# Tracing substitutions in a nanobody designed against a Microcystis calcium-binding protein

The target was a calcium-binding protein from Microcystis, and the sequence used may represent a single domain of it. The site lay mainly on beta strands and their adjoining loops, where hydrophobic side chains sat beside polar ones and accessible backbone.

Target sequence: MADFYGTSGNNTINRIGSNTNDRLFGLNGNDTLTGGNGNDWLQGASGGAGTTAHIDLDVLLGGGGTDYYVLGTGNTSFYMSSGYATLREFDIRYDWVVLANGIDYYSSRIQLQTINISGGSAADTLISLDGNLIGVIEDRNFTTVDRGQLFLNSNQVTQGW

Starting nanobody, 118 residues: QVQLQESGGGLVQAGGSLRLSCAASAAVFSANILGWYRQAPGKERAAAAAAFRGGNTIAADSVKGRFTISRDNAKNTVYLQMNSLKPEDTAVYYCAAYWGSADTPDYWGQGTQVTVSS

Here is the predicted structure of the unmutated complex.
């Protein structure tokens, strides 16, 4: 398990071909994070005070294995003022969208819509929290899946994170 | 009762611009998403742009960089600024609103025709 940190600028952290369980932290800026194989933690934003996300912002690609696409940790939800994460090649059989603690993902605070925004032939799933767009799952329609198959709160992650 | 009303459509030359307006009732303006859809002849209705209640906006790849959605909260109005118009943008444009999780909007306007001539 290795930790990889970006900077406050736009970064690319590419672990393609890695078989280790990696933690990728983009911090501020527009970041592209690729986990490779293994069970990876992909966190595009830092969530600190004054954090700025940009409109076409973090791009997260977990790759093979069980991957965690992180939209919040602890008591902090990311992307609540601007920006969002794009989640590429999400595989609901193995992957998770991680939310801050205390977010009841069965509640109306979380809304899911399908709108085809990323191009291609398939619709995308837009994830909003309290009316703020926080994530876009490319080329997947998850509006009717059991949300317990899609979401975890950060304190429910059992993989030693 | 009319809850969404579009205006601003018309005929424009390729390369030109139009600004569409959608007046919403106060109740509908508070929806989670307000957006613009379009239906070209012989095609299914497709999303062009959407604005979230919290302020984030998105646009379809086919119009990204050319179309901008915006909101005026004082007037309960959403706009679509369409620049660098192409004949392929010819369609009926619909304002739409989502209240909750859904594959399709809960409310639709009546539509406004945009025709882009070559």
């Amino acid at each position: 398990m290795a930790d990889f940190y970006g900077t406050s600028g736009n970064n690319t952290i590419n672990r393609i071909g890695s078989n280790t369980n990696d933690r990728l932290f983009g911090l501020n800026g527009n970041d592209t994070l690729t986990g490779g194989n293994g069970n990876d933690w992909l966190q595009g934003a830092s969530g600190g005070a004054g954090t700025t996300a940009h409109i076409d912002l973090d791009v997260l690609l977990g790759g093979g294995g069980t991957d965690y696409y992180v939209l919040g940790t602890g008591n902090t939800s990311f992307y609540m003022s601007s920006g969002y994460a794009t989640l590429r090649e999400f595989d609901i059989r193995y992957d998770w969208v991680v939310l801050a603690n205390g977010i009841d993902y069965y509640s109306s605070r979380i809304q899911l819509q399908t709108i085809n925004i990323s191009g291609g032939s398939a619709a995308d799933t837009l994830i909003s929290l309290d009316g703020n767009l926080i994530g876009v799952i490319e080329d997947r329609n998850f509006t009717t899946v059991d949300r317990g198959q899609l979401f975890l709160n950060s304190n429910q992650v059992t993989q030693g994170w | 009762q009319v809850q969404l009303q579009e205006s601003g459509g018309g005929l424009v030359q390729a390369g030109g611009s139009l600004r569409l307006s959608c007046a919403a009732s106060a109740a509908v303006f508070s929806a989670n998403i307000l957006g613009w859809y379009r239906q070209a002849p012989g095609k299914e209705r497709a999303a062009a742009a959407a604005a979230f209640r919290g302020g984030n906006t998105i646009a379809a790849d086919s119009v990204k960089g050319r179309f901008t959605i915006s909101r005026d909260n004082a007037k309960n109005t959403v706009y679509l600024q369409m620049n660098s118009l192409k004949p392929e943008d010819t369609a009926v444009y619909y304002c739409a609103a989502y209240w909750g999780s859904a594959d399709t909007p809960d409310y639709w306007g009546q539509g406004t025709q945009v025709t882009v001539s070559s």

All structures and binding effects described here came from computation rather than measurement. Numbering is sequential along each chain and follows no antibody scheme.

In the starting model, the binder's CDR3 ran along target residues Q111 to I115 and reached toward T143 and R147. Its CDR2 covered a neighbouring patch that included the target's Y84, I117, L126 and L133. Each step was made on the best design so far, called the reference, and compared with it.

## Step 1: S101H

Histidine replaced S101 in CDR3, which lay against target L112 and hydrogen-bonded to its backbone and to target Q111 and R147. The substitution was predicted to strongly disfavor complex formation and was dropped. The variant could not be placed reliably on the target. Presumably the ring was too large for the space the serine occupied.

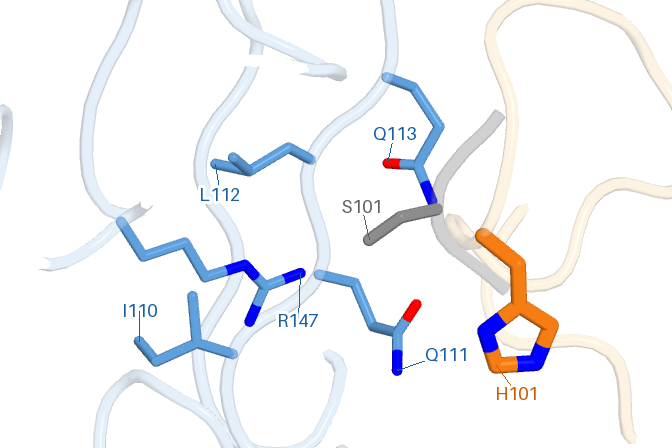
S101H laid onto the earlier pose, with the old side chain gray, the new one orange, and target I110, Q111, L112, Q113 and R147 blue. The close-ups each come from a single predicted structure, whose polar contacts are dashed; some don't hold up in repeat predictions, and the text doesn't count them.

## Step 2: S101Y

The same serine, held among target Q111, L112 and R147, became tyrosine. Predicted binding fell far below the reference, which stayed in place. Again no dependable complex emerged. Tyrosine retained a hydroxyl, but probably carried it much too far from the backbone to stand in for serine's.

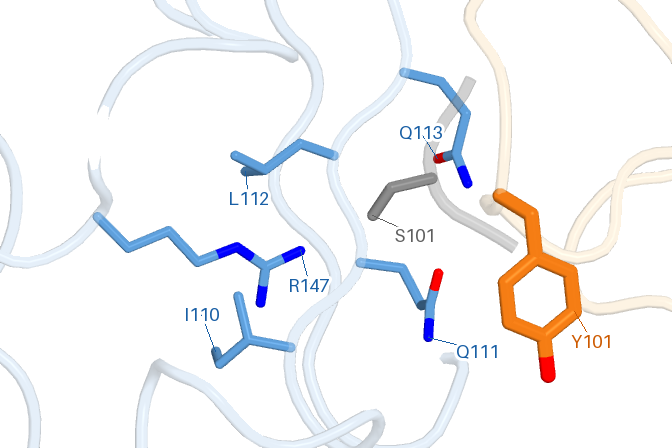
S101Y laid onto the earlier pose, beside target I110, Q111, L112, Q113 and R147.

## Step 3: G54S

Serine replaced G54 in CDR2, whose backbone hydrogen-bonded to that of target G131. With this change the modelled interaction was severely undermined, and glycine stayed. The binding geometry became uncertain. The loop may have needed a conformation that glycine adopts most easily, or lacked room for a side chain.

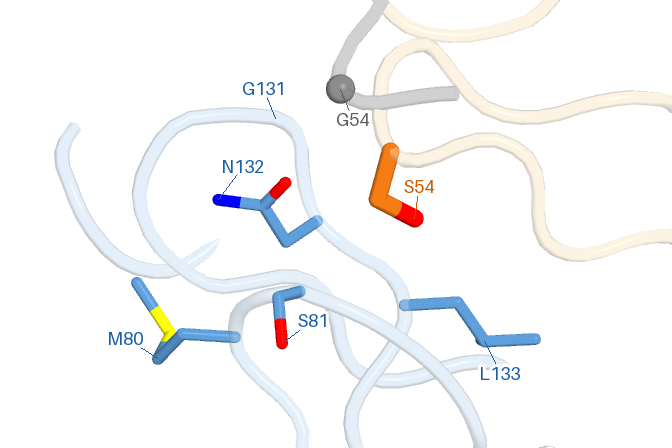
G54S with target M80, S81, G131, N132 and L133.

## Step 4: D103H

D103 in CDR3, hydrogen-bonded to target T114 and T143, became histidine. In this mutant, predicted binding was roughly preserved, and the reference stood. The histidine kept the bond to T143 and exchanged T114 for target N141. That suggested the negative charge was dispensable here.

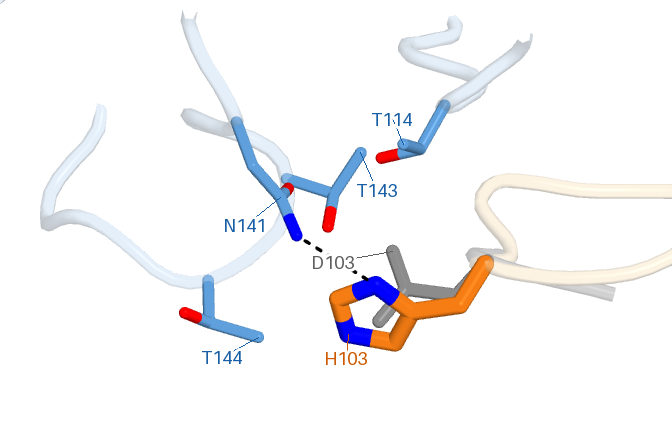
D103H with target T114, N141, T143 and T144.

## Step 5: D103Y

Tyrosine next replaced the aspartate that bridged target T114 and T143. The variant looked like a worse binder in the prediction and was set aside. The ring rested on target T114 and T144 without the former hydrogen bonds. Farther away, binder N32 and F52 lost contact with target S128, and binder R53 with target G131, so the cost may have involved a shift across the interface.

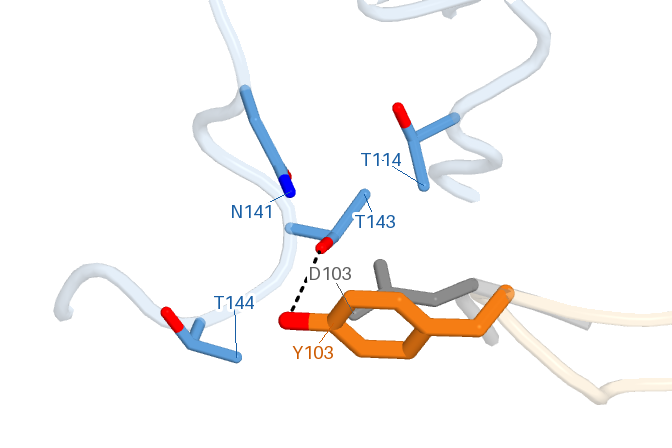
D103Y with target T114, N141, T143 and T144.

## Step 6: N56S

Serine replaced N56 in CDR2, which touched target L133 and hydrogen-bonded to the backbone of target G83. The computed verdict was a gain, and this design became the reference. S56 stayed against L133 and now bonded to that residue's backbone, while binder I58 traded target L126 for L133. The shorter side chain probably let CDR2 settle more comfortably on this strand.

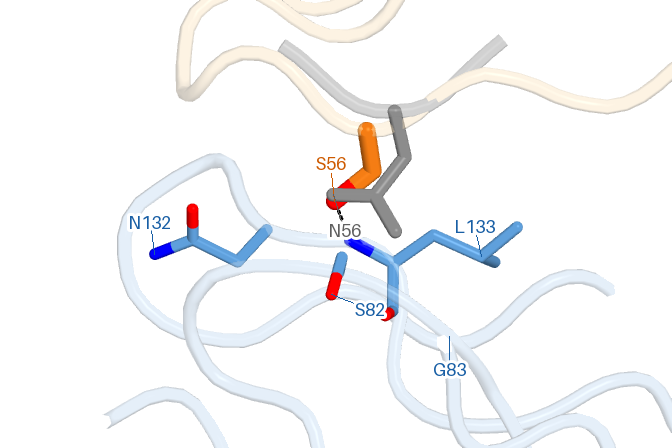
N56S with target S82, G83, N132 and L133.

## Step 7: R53S and Y98S

Serines replaced both R53 in CDR2, which only grazed target D130 and G131, and Y98 in CDR3, which lay across target Q113 and I115 and bonded to the T114 backbone. The pair was predicted to disfavor complex formation and was not kept. S53 remained marginal, S98 made no lasting contact, and binder N32 lost its bonds to target Q113 and S128. Removing the tyrosine was the likelier cause, although this step did not separate the substitutions.

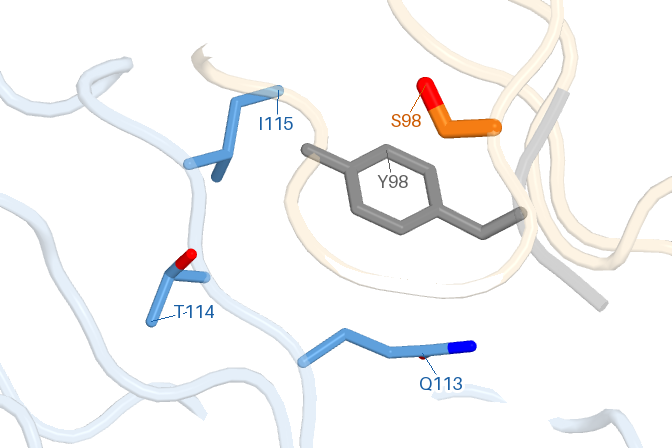
Y98S with target Q113, T114 and I115.

## Step 8: D103Y

Tyrosine was tried again at D103, which still bonded to target T114 and T143 in the reference carrying N56S. Predicted binding was about level, so aspartate remained. The ring again lay on target T114 and T144. Binder A102 gained contact with target T143, while binder G100 and S101 lost bonds to target Q113 and Q111, respectively. These contacts did not explain why the result was milder than in step 5.

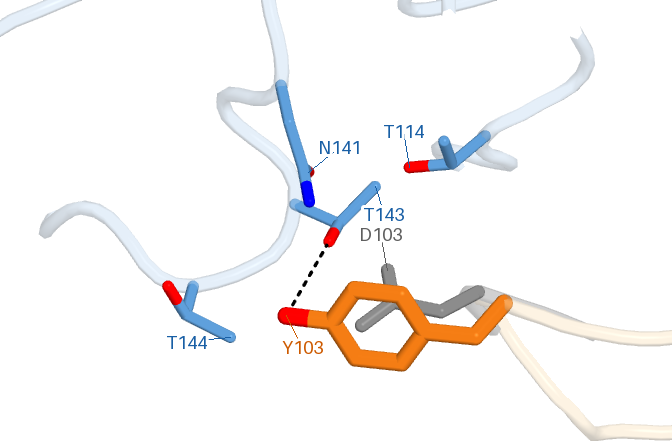
D103Y beside target T114, N141, T143 and T144.

## Step 9: G54S and S101N

Binder G54, paired with the backbone of target G131, became serine, and binder S101, bonded to target Q111, L112 and R147, became asparagine. Together they badly undermined the computed interaction and were discarded. No trustworthy arrangement of the complex was found. G54S alone had been similarly damaging in step 3, so the asparagine's own effect could not be judged.

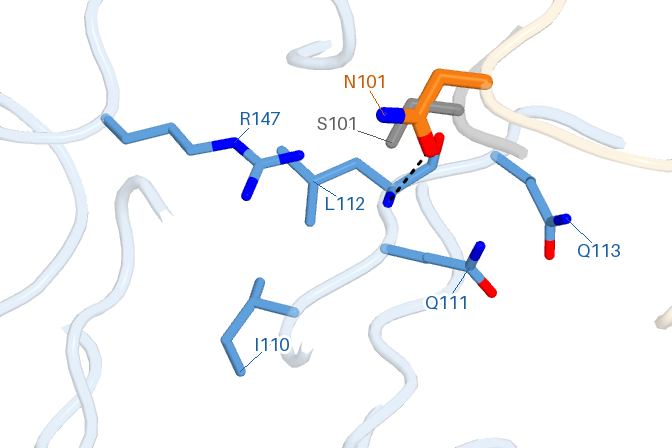
S101N with target I110, Q111, L112, Q113 and R147.

## Step 10: Y98G

Glycine replaced binder Y98, which covered target Q113 and I115 and bonded to the T114 backbone. The mutant's predicted binding was greatly diminished, and tyrosine was retained. The model gave no clear placement on the target. As in step 7, losing the ring probably removed useful packing, and glycine may also have loosened the base of CDR3.

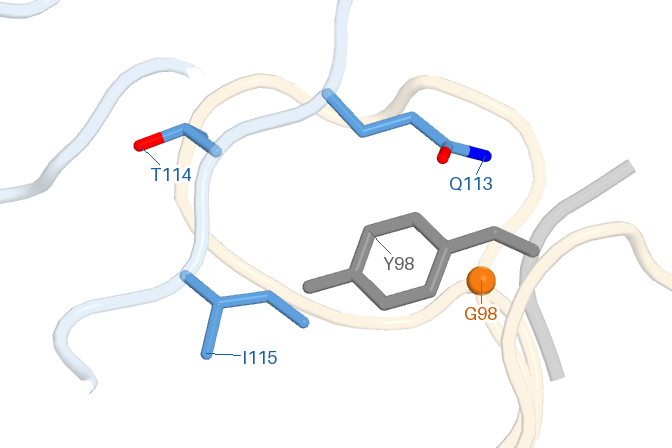
Y98G with target Q113, T114 and I115.

## Step 11: I33L and R53N

I33 in CDR1, resting on target Q113, became leucine, while binder R53, at the fringe of target D130 and G131, became asparagine. The variant looked like a better binder in the model, and both substitutions were carried forward. L33 reached target I115 as well as Q113, N53 only brushed G131, and binder S56 gained contact with target N132. Leucine's different branching may have improved the fit, but neither substitution was tested alone.

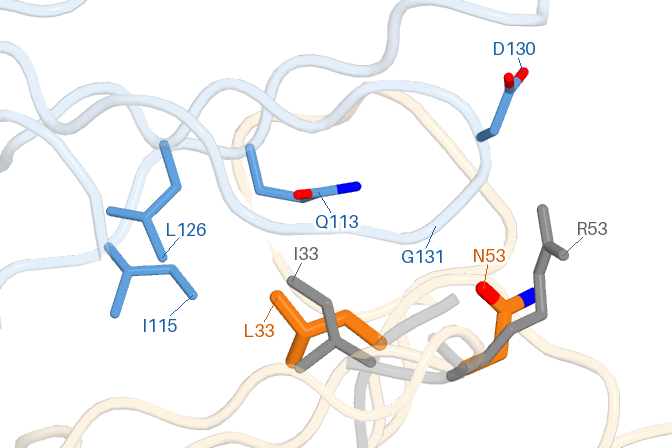
I33L and R53N with target Q113, I115, L126, D130 and G131.

## Step 12: S101Q

Glutamine replaced binder S101, still bonded to target Q111, L112 and R147. The predicted verdict was a loss, and serine stayed. Q101 held on to R147 and reached target T143, but gave up the side-chain bonds to Q111 and the L112 backbone. Binder L33 also lost target I115. A flexible side chain could apparently be accommodated more easily than a ring, yet could not reproduce serine's short-range bonds.

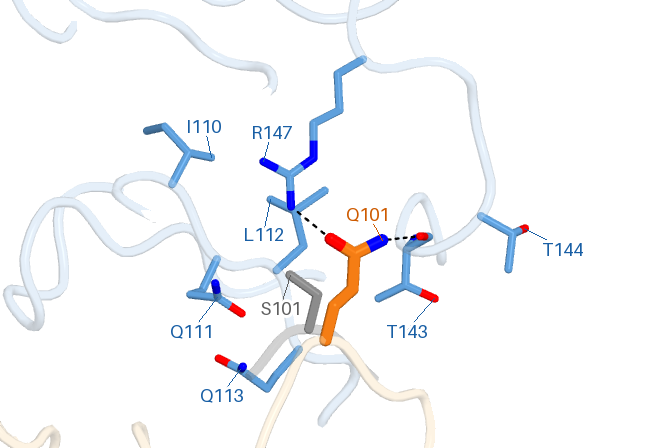
S101Q with target Q111, L112, T143, R147 and their neighbours.

## Step 13: F52I

Isoleucine replaced F52 in CDR2, whose ring sat on target L126, S128 and L133. This was predicted to disfavor complex formation heavily and was rejected. I52 only skimmed that surface, and binder N32 and L33 lost contacts with target Q111, S128 and Q113. The shorter, branched side chain probably could not span the patch, so hydrophobicity alone seemed insufficient.

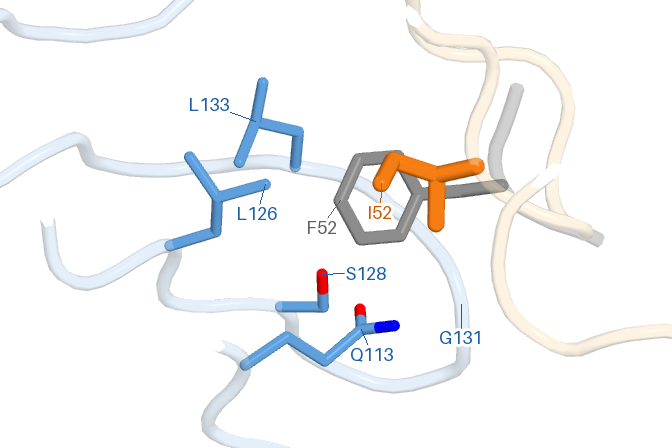
F52I with target Q113, L126, S128, G131 and L133.

## Step 14: S56G

Binder S56, which touched target N132 and L133 and bonded to the latter's backbone, became glycine. Predicted binding was essentially flat, leaving the reference unchanged. G56 made only glancing contact, but neighbouring G55 formed backbone hydrogen bonds with target G131 and L133. These may have offset the lost hydroxyl, and the result fitted a preference for small residues at position 56.

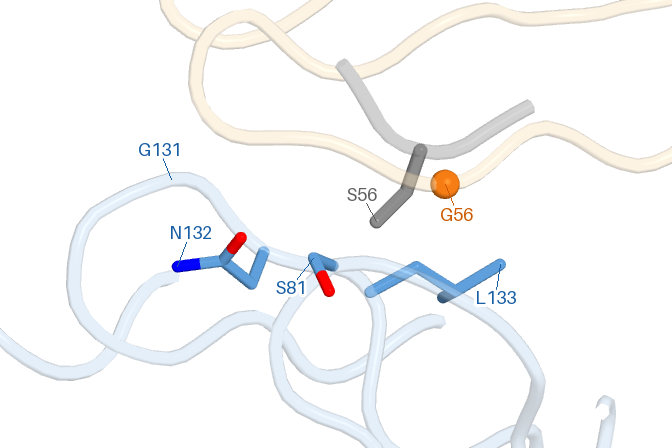
S56G with target S81, G131, N132 and L133.

## Step 15: A50Q

Glutamine replaced A50 in CDR2, which had only faint contact with target I117. The substitution sharply undermined the modelled interaction, and alanine was kept. Q50 pressed on target I115, while binder L33 lost that residue, binder N32 its bond to target S128, and binder Y98 its bond to the target T114 backbone. The larger, polar side chain probably crowded its neighbours out of position.

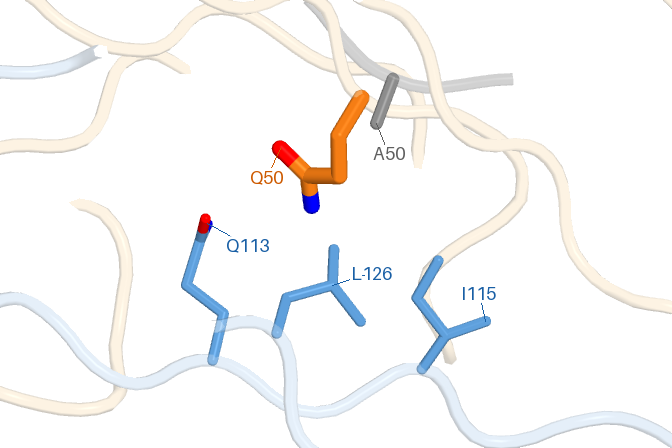
A50Q with target Q113, I115 and L126.

## Step 16: W99L

Leucine replaced W99 in CDR3, which had no persistent contact with the target. Predicted binding was enhanced in this mutant, and it became the reference. L99 did not engage the target either. However, binder framework residues Y37 and A47 now met target I115, which binder L33 and Y98 no longer did. An indirect effect on how the nanobody sat was plausible, though the contacts did not establish the cause.

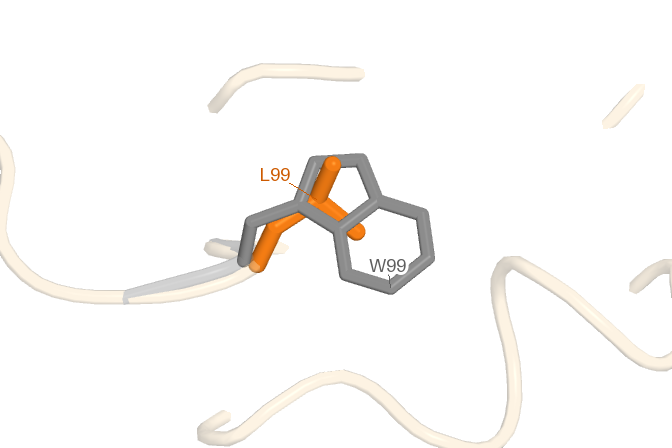
W99L, with no target residue near enough to be drawn.

## The design with I33L, R53N, N56S and W99L

The best design combined these four substitutions. It was predicted to bind far better than the starting nanobody, and its interface was modelled with confidence.

Final sequence: QVQLQESGGGLVQAGGSLRLSCAASAAVFSANLLGWYRQAPGKERAAAAAAFNGGSTIAADSVKGRFTISRDNAKNTVYLQMNSLKPEDTAVYYCAAYLGSADTPDYWGQGTQVTVSS

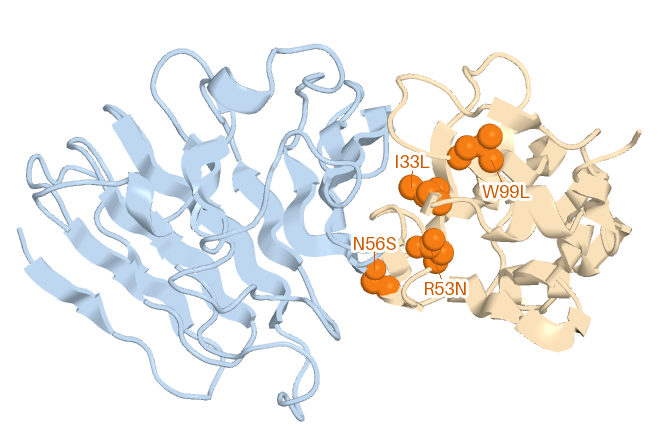
The whole final complex, with the target pale blue, the binder pale orange and the side chains changed from the start as orange spheres.

## What the predictions favored against this target

The predictions favored a CDR3 hydrogen-bonded along the target's Q111 to T114 strand, partly through the backbone of binder G100 to A102. Serine suited binder position 101, where glutamine did worse and rings far worse. Position 98 favored tyrosine, lying on target Q113. Position 103 accepted aspartate or histidine, both bonded to target T143, whereas tyrosine was neutral at best.

In CDR2, the models favored phenylalanine at 52 over target L126, S128 and L133, glycine at 54 against target G131, and a small residue at 56. Binder I58 covered target Y84, I117 and L133, and N32 in CDR1 bonded to target Q113 and S128, though neither was varied. Leucine at binder position 33 and asparagine at 53 helped as a pair, and leucine outperformed tryptophan at 99 without steady target contact.

The changes to avoid, by these predictions, were added bulk at binder positions 50, 54 and 101 and loss of the aromatic rings at 52 and 98.